# Engineering a nanobody against a glutaredoxin domain

The target is a bacterial glutaredoxin domain-containing protein.

Target sequence: MTQPKQYIIYSTPTCGYCRLLKDWLTEQGVAFENVDVAMDPKRGQEMIQKTGQMGVPVSLITLADNREEIILGFDQRRIAALLGLPR

Starting nanobody, numbered sequentially along the chain: QVQLQESGGGLVQAGGSLRLSCTYSGQTSSIGIIGWFRQAPGKERETVATIIMIGSITQYADAVKGRFTISRDNAKDTVYLEMNSLKPEDTAVYYCASAPPFAPIGEYSNWGQGTQVTVSS

Structure prediction before any mutation:
């Protein structure tokens, strides 16, 4: 497993896939920052500006080599591949 | 309470162009994003293009990049899909749909009835 330098999850409390993603990352021991975009308009705008997305969840991952990756939805296969996690 | 209505579909020869319109009404201030979708017979519905209403930020499916353009005219409460260089593979019923800001990805709550686009070879 390769820990990212930063893992931001943009989410809302009512989003089922947002909860599934956070639960899975917690189980894998991956640290992340949760951003509730319904409660934080500034961070919601940040998500739109950085990712071009308005839907949740969105993962903004800074890898160890400083590459930023944007993952839409709970794309478990792609996140696992990026971080070297079991599927 | 958002209503959407598509228009502009029809029959066109390959290489031709069509412009679809999606007129929205009702509680339009609740619209965060509008998308165009299509469904061919026997296939799953797929995203074609989306536009975030604030800032008019657009996204396109790979299959239509460079050929299709999504745009909006706020004065007319209308979103357009301009389709150029049409191929038989673009044949489908085209739908517009809307979602509020920060809805779960892929969850669109209001849908039009659809407009048929047929591209003959």
């Amino acid at each position: 497993m390769t820990q990212p330098k930063q893992y931001i999850i943009y989410s809302t409390p009512t989003c089922g896939y947002c909860r599934l993603l956070k639960d899975w990352l917690t189980e894998q021991g991956v640290a992340f920052e949760n951003v509730d975009v319904a409660m934080d308009p500034k961070r919601g705008q940040e998500m739109i500006q950085k990712t071009g997305q308005m839907g949740v969840p969105v993962s903004l991952i800074t890898l160890a080599d400083n590459r930023e990756e944007i993952i839409l939805g709970f794309d478990q296969r792609r996140i696992a591949a990026l971080l070297g996690l079991p599927r | 309470q958002v209503q959407l209505q598509e228009s502009g579909g029809g029959l066109v020869q390959a290489g031709g162009s069509l412009r679809l319109s999606c007129t929205y009404s009702g509680q339009t201030s609740s619209i965060g994003i509008i998308g165009w979708f299509r469904q061919a017979p026997g296939k799953e519905r797929e995203t074609v293009a989306t536009i975030i209403m604030i800032g008019s930020i657009t996204q396109y499916a790979d299959a239509v990049k460079g050929r299709f353009t999504i745009s909006r005219d706020n004065a007319k409460d209308t979103v357009y899909l301009e389709m150029n260089s049409l191929k038989p593979e673009d044949t489908a019923v085209y739908y517009c749909a809307s979602a509020p800001p920060f809805a779960p990805i892929g969850e669109y709550s209001n849908w039009g009835q659809g407009t048929q686009v047929t591209v003959s070879s």

All structures and changes in binding described here are computed predictions, not laboratory measurements.

## Candidate 1

The changes I33V, P101S and F102R are strongly disfavored by the calculation. In the starting nanobody, our first incumbent, F102 of the CDR3 loop nestles among target V37, G44, M47, I48 and M54 and forms a backbone hydrogen bond with M54. That methionine also meets binder P101 and grazes I33 in CDR1. Arginine would bring a charge into this largely nonpolar patch, a plausible cost, but the candidate has no reliable pose to inspect.

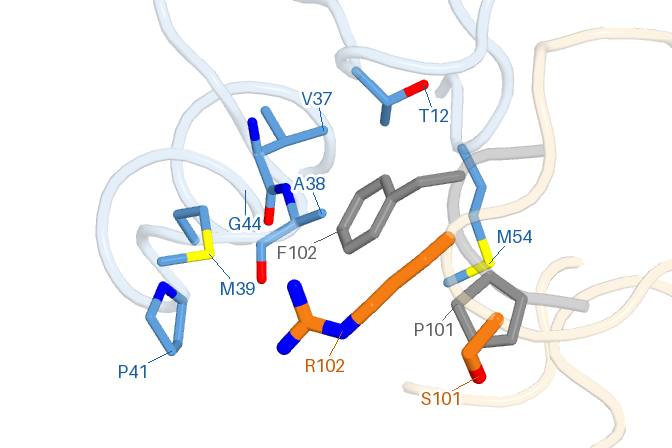
F102R and P101S overlaid on the incumbent's pose, with old side chains gray, new ones orange, and target residues including V37, G44 and M54 blue. These views use one predicted model apiece and draw its polar contacts as dashes; a bond that most other predictions lack is treated as absent in the text.

## Candidate 2

Combining F102I, A103V and P104F in CDR3 is also strongly disfavored. The incumbent's A103 makes a backbone hydrogen bond with target V56, which binder P104 only brushes. All three replacements are hydrophobic, yet no dependable complex emerges, suggesting that shape matters as well as nonpolar character.

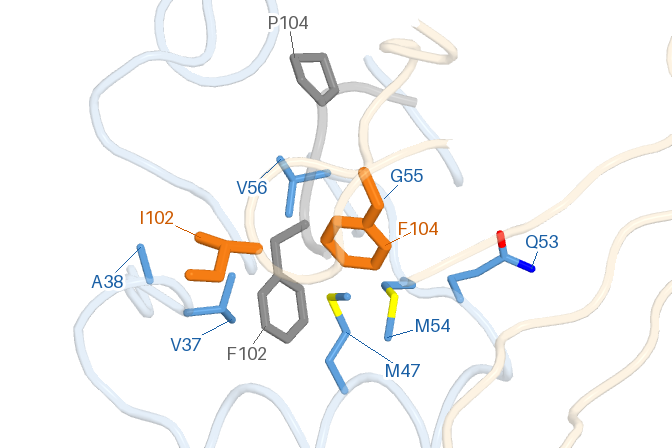
F102I and P104F overlaid on the incumbent's pose beside target V37, M47, M54 and V56.

## Candidate 3

The calculation heavily disfavors G32V, I52L and F102L. Originally, G32 in CDR1 skims target M54, while I52 in CDR2 rests against target Q53 and M54. Leucine at binder position 102 lacks the flat ring that may fit the nonpolar patch. With three changes and an uncertain pose, however, the cause cannot be isolated.

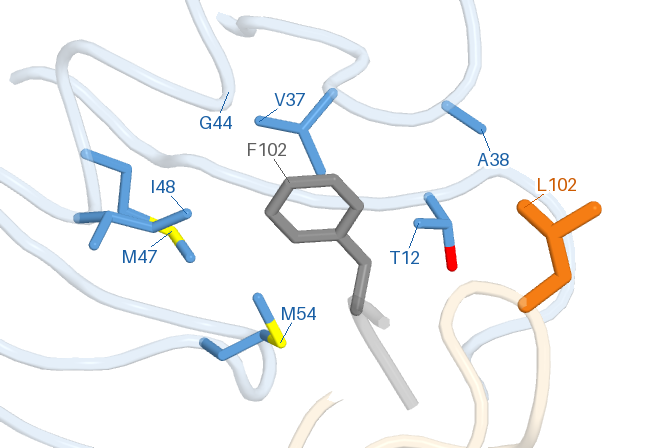
F102L superimposed on the incumbent's pose among target V37, M47, I48 and M54.

## Candidate 4

I52T, P101S and F102I are disfavored by a wide margin. All three original side chains lie against target M54. Threonine and serine would make its surroundings more polar just as isoleucine removes the aromatic ring, which may explain why the nanobody can no longer be placed with confidence.

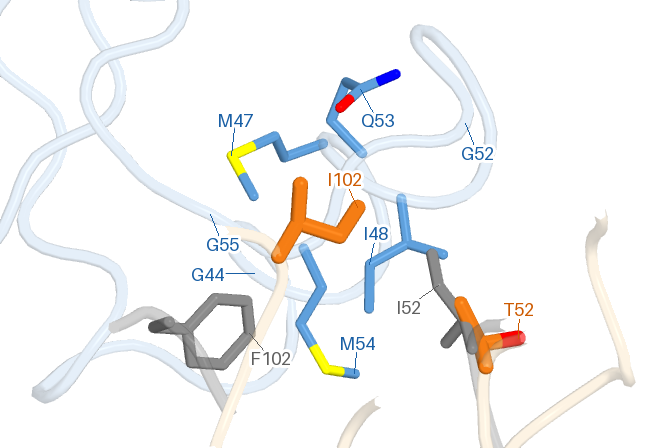
F102I and I52T overlaid on the incumbent's pose near target I48, Q53 and M54.

## Candidate 5

With P101R, F102Q and P104E, the design is again strongly disfavored. Nonpolar CDR3 residues near target M54 and V56 give way to charged or polar ones, which are costly to strip of water. That penalty is only an inference, since the new pose is unresolved.

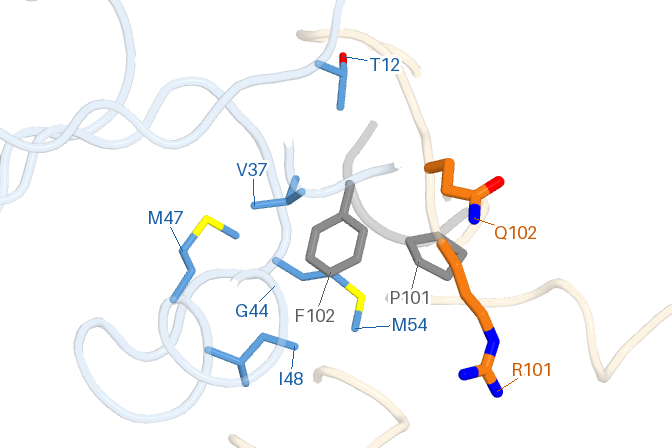
F102Q and P101R laid onto the incumbent's pose beside target V37, M47, I48 and M54.

## Candidate 6

The pair P101S and P104T is heavily disfavored. Although binder F102 remains, no convincing pose is found. Both changes remove prolines, whose rings restrict the backbone, so CDR3 may lose its shape along with the contact between binder P101 and target M54.

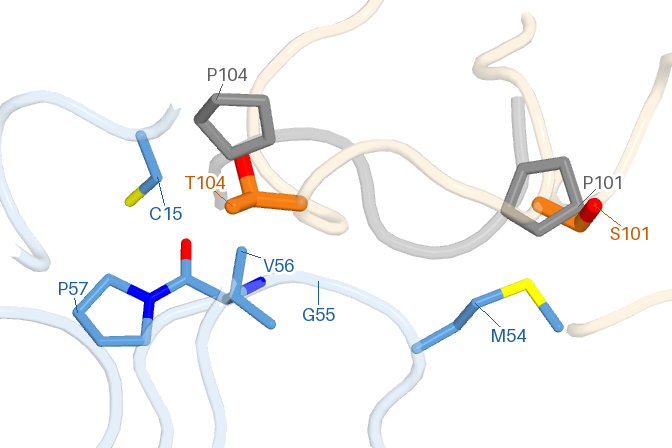
P104T and P101S superimposed on the incumbent's pose near target M54, G55 and V56.

## Candidate 7

I33V with P101W is disfavored, though less severely than the earlier candidates. Both original residues adjoin target M54. Tryptophan offers ample nonpolar surface but cannot reproduce proline's compact shape or backbone constraint. The modelled placement is too uncertain to explain the milder loss.

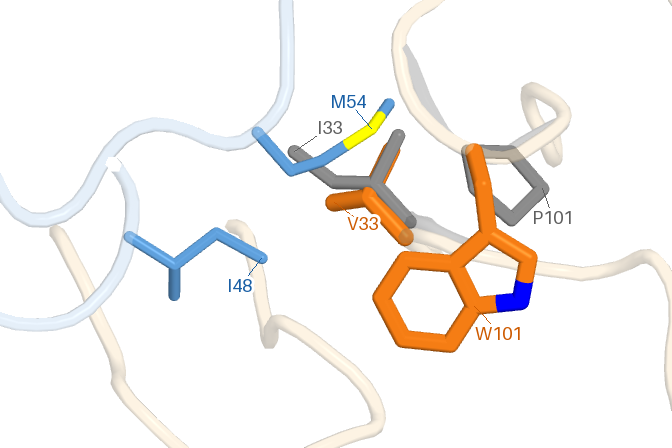
P101W and I33V beside target I48 and M54.

## Candidate 8

The calculation strongly disfavors P101I with I105M. The incumbent's I105, in CDR3, lies against target G55, V56 and L72 and shares a backbone hydrogen bond with V56. The candidate stays hydrophobic but has no trustworthy pose. Methionine's flexibility could contribute, as could another loss of binder P101.

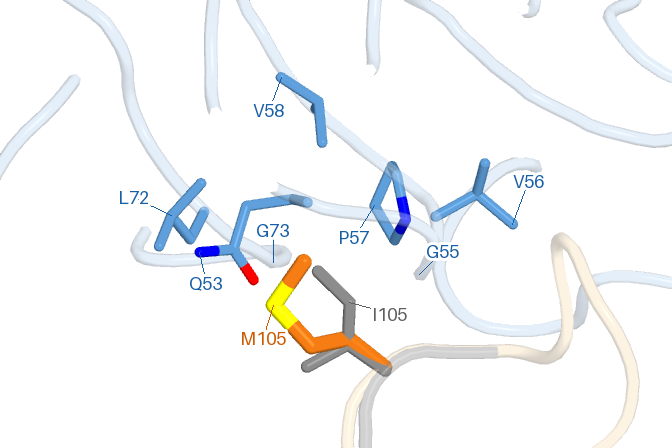
I105M near target G55, V56, L72 and G73.

## Candidate 9

Q59L together with A103T is sharply disfavored. In the incumbent, Q59 of CDR2 lightly touches target T51, G52 and Q53, while binder A103 bonds to target V56 through its backbone. Threonine, like the valine of candidate 2, branches close to the backbone and might disturb that pairing. No reliable pose is available to check this, and Q59L may share the blame.

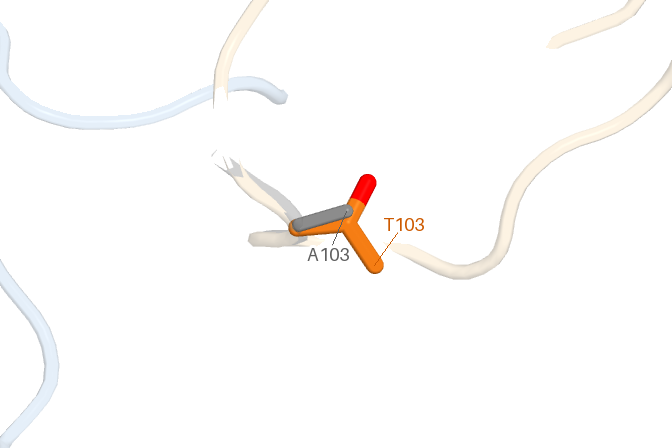
A103T, with no target residue close enough to be drawn.

## Candidate 10

P101S, P104F and I105D are strongly disfavored, leaving the starting nanobody as the incumbent. Aspartate would put a negative charge where isoleucine meets the nonpolar target residues V56 and L72, and two nearby binder prolines are removed as well. Either could account for the lack of a well-defined complex.

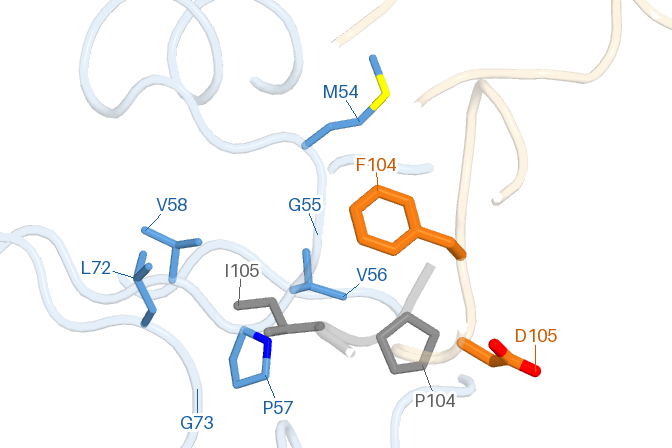
I105D and P104F overlaid on the incumbent's pose near target G55, V56 and L72.

## Candidate 11

F102Y, P104S and I105Y are favored by the calculation, and all three enter the new incumbent. Binder Y102 retains phenylalanine's packing partners and its backbone bond to target M54. Binder Y105 keeps the backbone bond to target V56, but now packs against Q53 and G73 instead of V56, while still covering G55 and L72. Binder S104 makes only glancing contact, so proline is not essential there in this setting.

Elsewhere, binder T50 gains a hydrogen bond to target Q53, binder I52 reaches target I48, and binder Q59 bonds to the backbone of target T51. Tyrosine plausibly preserves the aromatic fit at 102 and suits the partly polar surface around 105, although no change is tested alone.

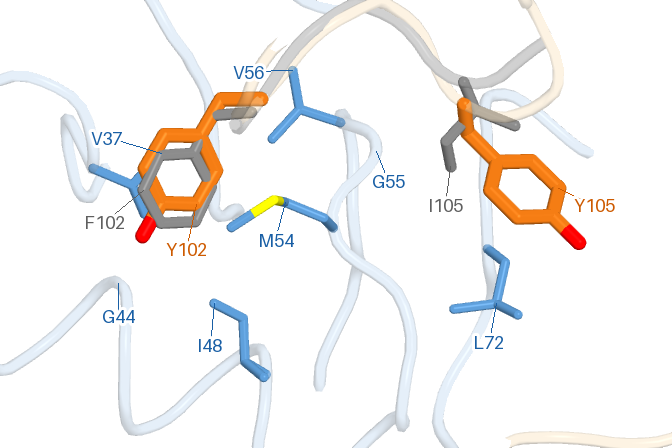
F102Y and I105Y with target V37, I48, M54, V56 and L72.

## Candidate 12

G55K, Y102F and Y105I are strongly disfavored against the new incumbent. The two reversions restore their original contacts, and the gains at binder T50, I52 and Q59 disappear. In CDR2, lysine just grazes target Q49, where glycine had no steady partner. This supports a role for one or both tyrosines, although replacing the glycine may carry its own cost.

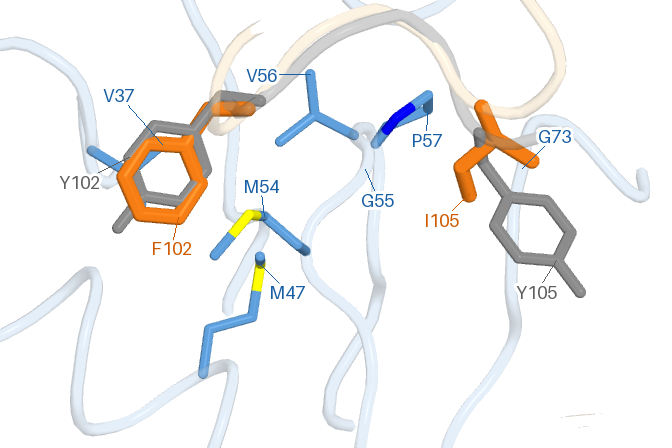
Y102F and Y105I with target V37, M47, M54, V56 and G73.

## Candidate 13

Y102Q with Y105N is disfavored by a large margin, so the tyrosines stay. Amides can form hydrogen bonds but lack the broad rings that cover target M54 and L72. The loss of a credible pose suggests that polarity cannot substitute for this packing.

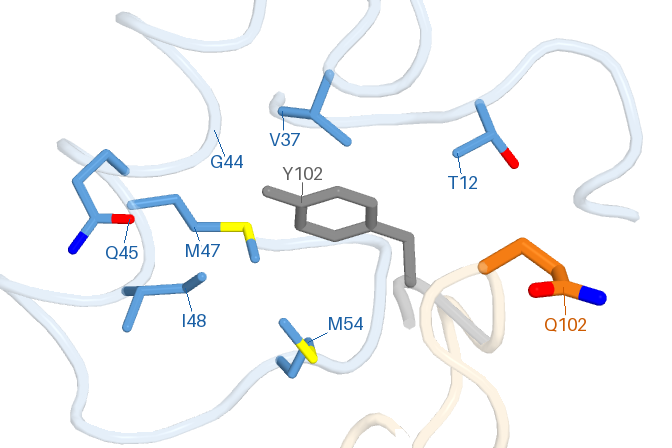
Y102Q laid onto the incumbent's pose among target V37, M47, I48 and M54.

## Candidate 14

I33Y with S104A is favored, and both changes are carried forward. In CDR1, I33 only skimmed target Q53 and M54, whereas Y33 packs against M54. Binder position 104 remains marginal, brushing target V56. Hydrogen bonds from binder T50 and Q59 to target Q53 are lost, so fuller enclosure of the methionine may outweigh them. An effect of alanine on loop shape is also possible.

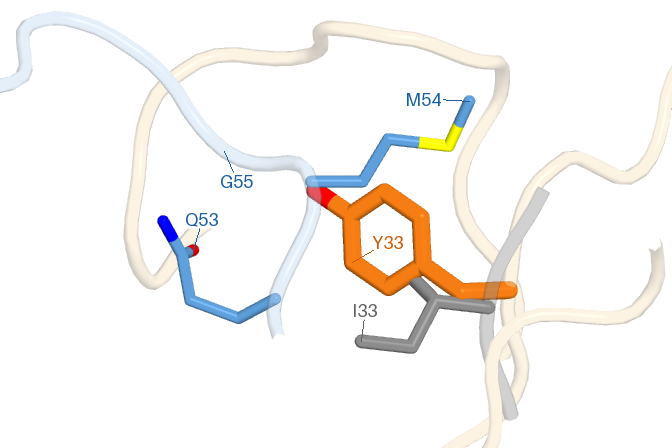
I33Y beside target Q53, M54 and G55.

## Candidate 15

The CDR2 changes I52V, S56D and I57Q are favored and give the next incumbent. Binder V52, though smaller, keeps its contacts with target I48, Q53 and M54. Binder Q57 retains the contact with target G52 and extends to I48, perhaps through its longer reach, while binder Q59 now rests against target Q53. Neither serine nor aspartate at binder position 56 has a steady target partner, so the contacts reveal no role for that change.

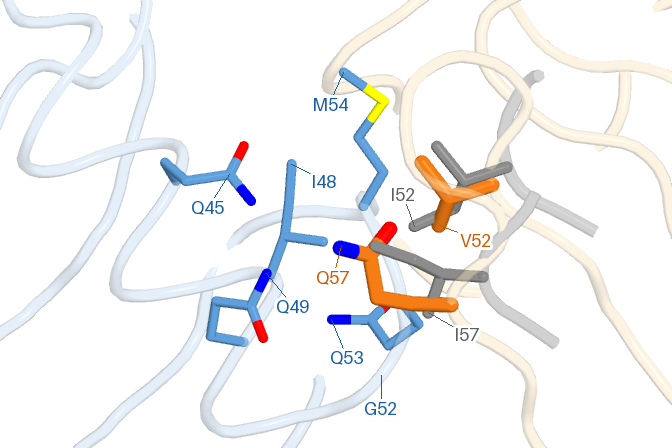
I52V and I57Q with target I48, G52, Q53 and M54.

## Candidate 16

Q59T with S109A is about neutral in the calculation, and the incumbent stands. Binder T59 still meets target G52 but gives up glutamine's packing against Q53 and its hydrogen bond to the T51 backbone. Those contacts appear dispensable here. Binder position 109, in CDR3, has no persistent target contact before or after.

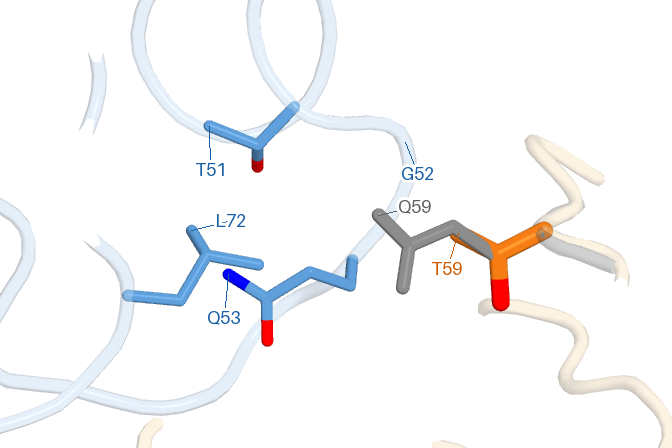
Q59T beside target T51, G52, Q53 and L72.

## The resulting design

Candidate 15 is the best overall, strongly favored over the start and with a confidently predicted interface. It carries I33Y, I52V, S56D, I57Q, F102Y, P104A and I105Y.

Final sequence: QVQLQESGGGLVQAGGSLRLSCTYSGQTSSIGYIGWFRQAPGKERETVATIVMIGDQTQYADAVKGRFTISRDNAKDTVYLEMNSLKPEDTAVYYCASAPPYAAYGEYSNWGQGTQVTVSS

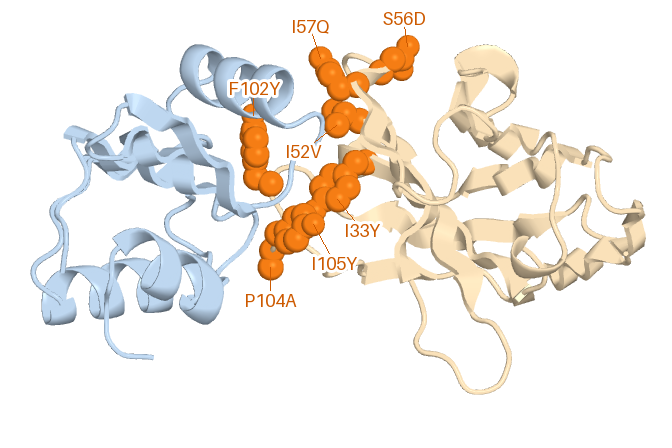
The whole final complex, with the target pale blue, the binder pale orange and side chains that differ from the start as orange spheres.

## What the target wants

The predictions favor an aromatic ring at binder position 102, set among target V37, G44, M47, I48 and M54. They also favor surrounding M54 with binder P101, Y33 and an aliphatic residue such as valine at 52. Binder A103 and Y105 hold target V56 through backbone hydrogen bonds, while the ring at 105 covers target Q53, G55, L72 and G73. Binder glutamines 57 and 59 add contacts around target G52, although 59 appears to tolerate threonine. Small residues suit position 104.

The changes to avoid are nonaromatic residues at 102, replacement of P101, branching near the backbone at 103, and short polar or charged residues at 105. Each appears only in disfavored candidates, but always alongside other changes, so these are predicted trends rather than isolated effects.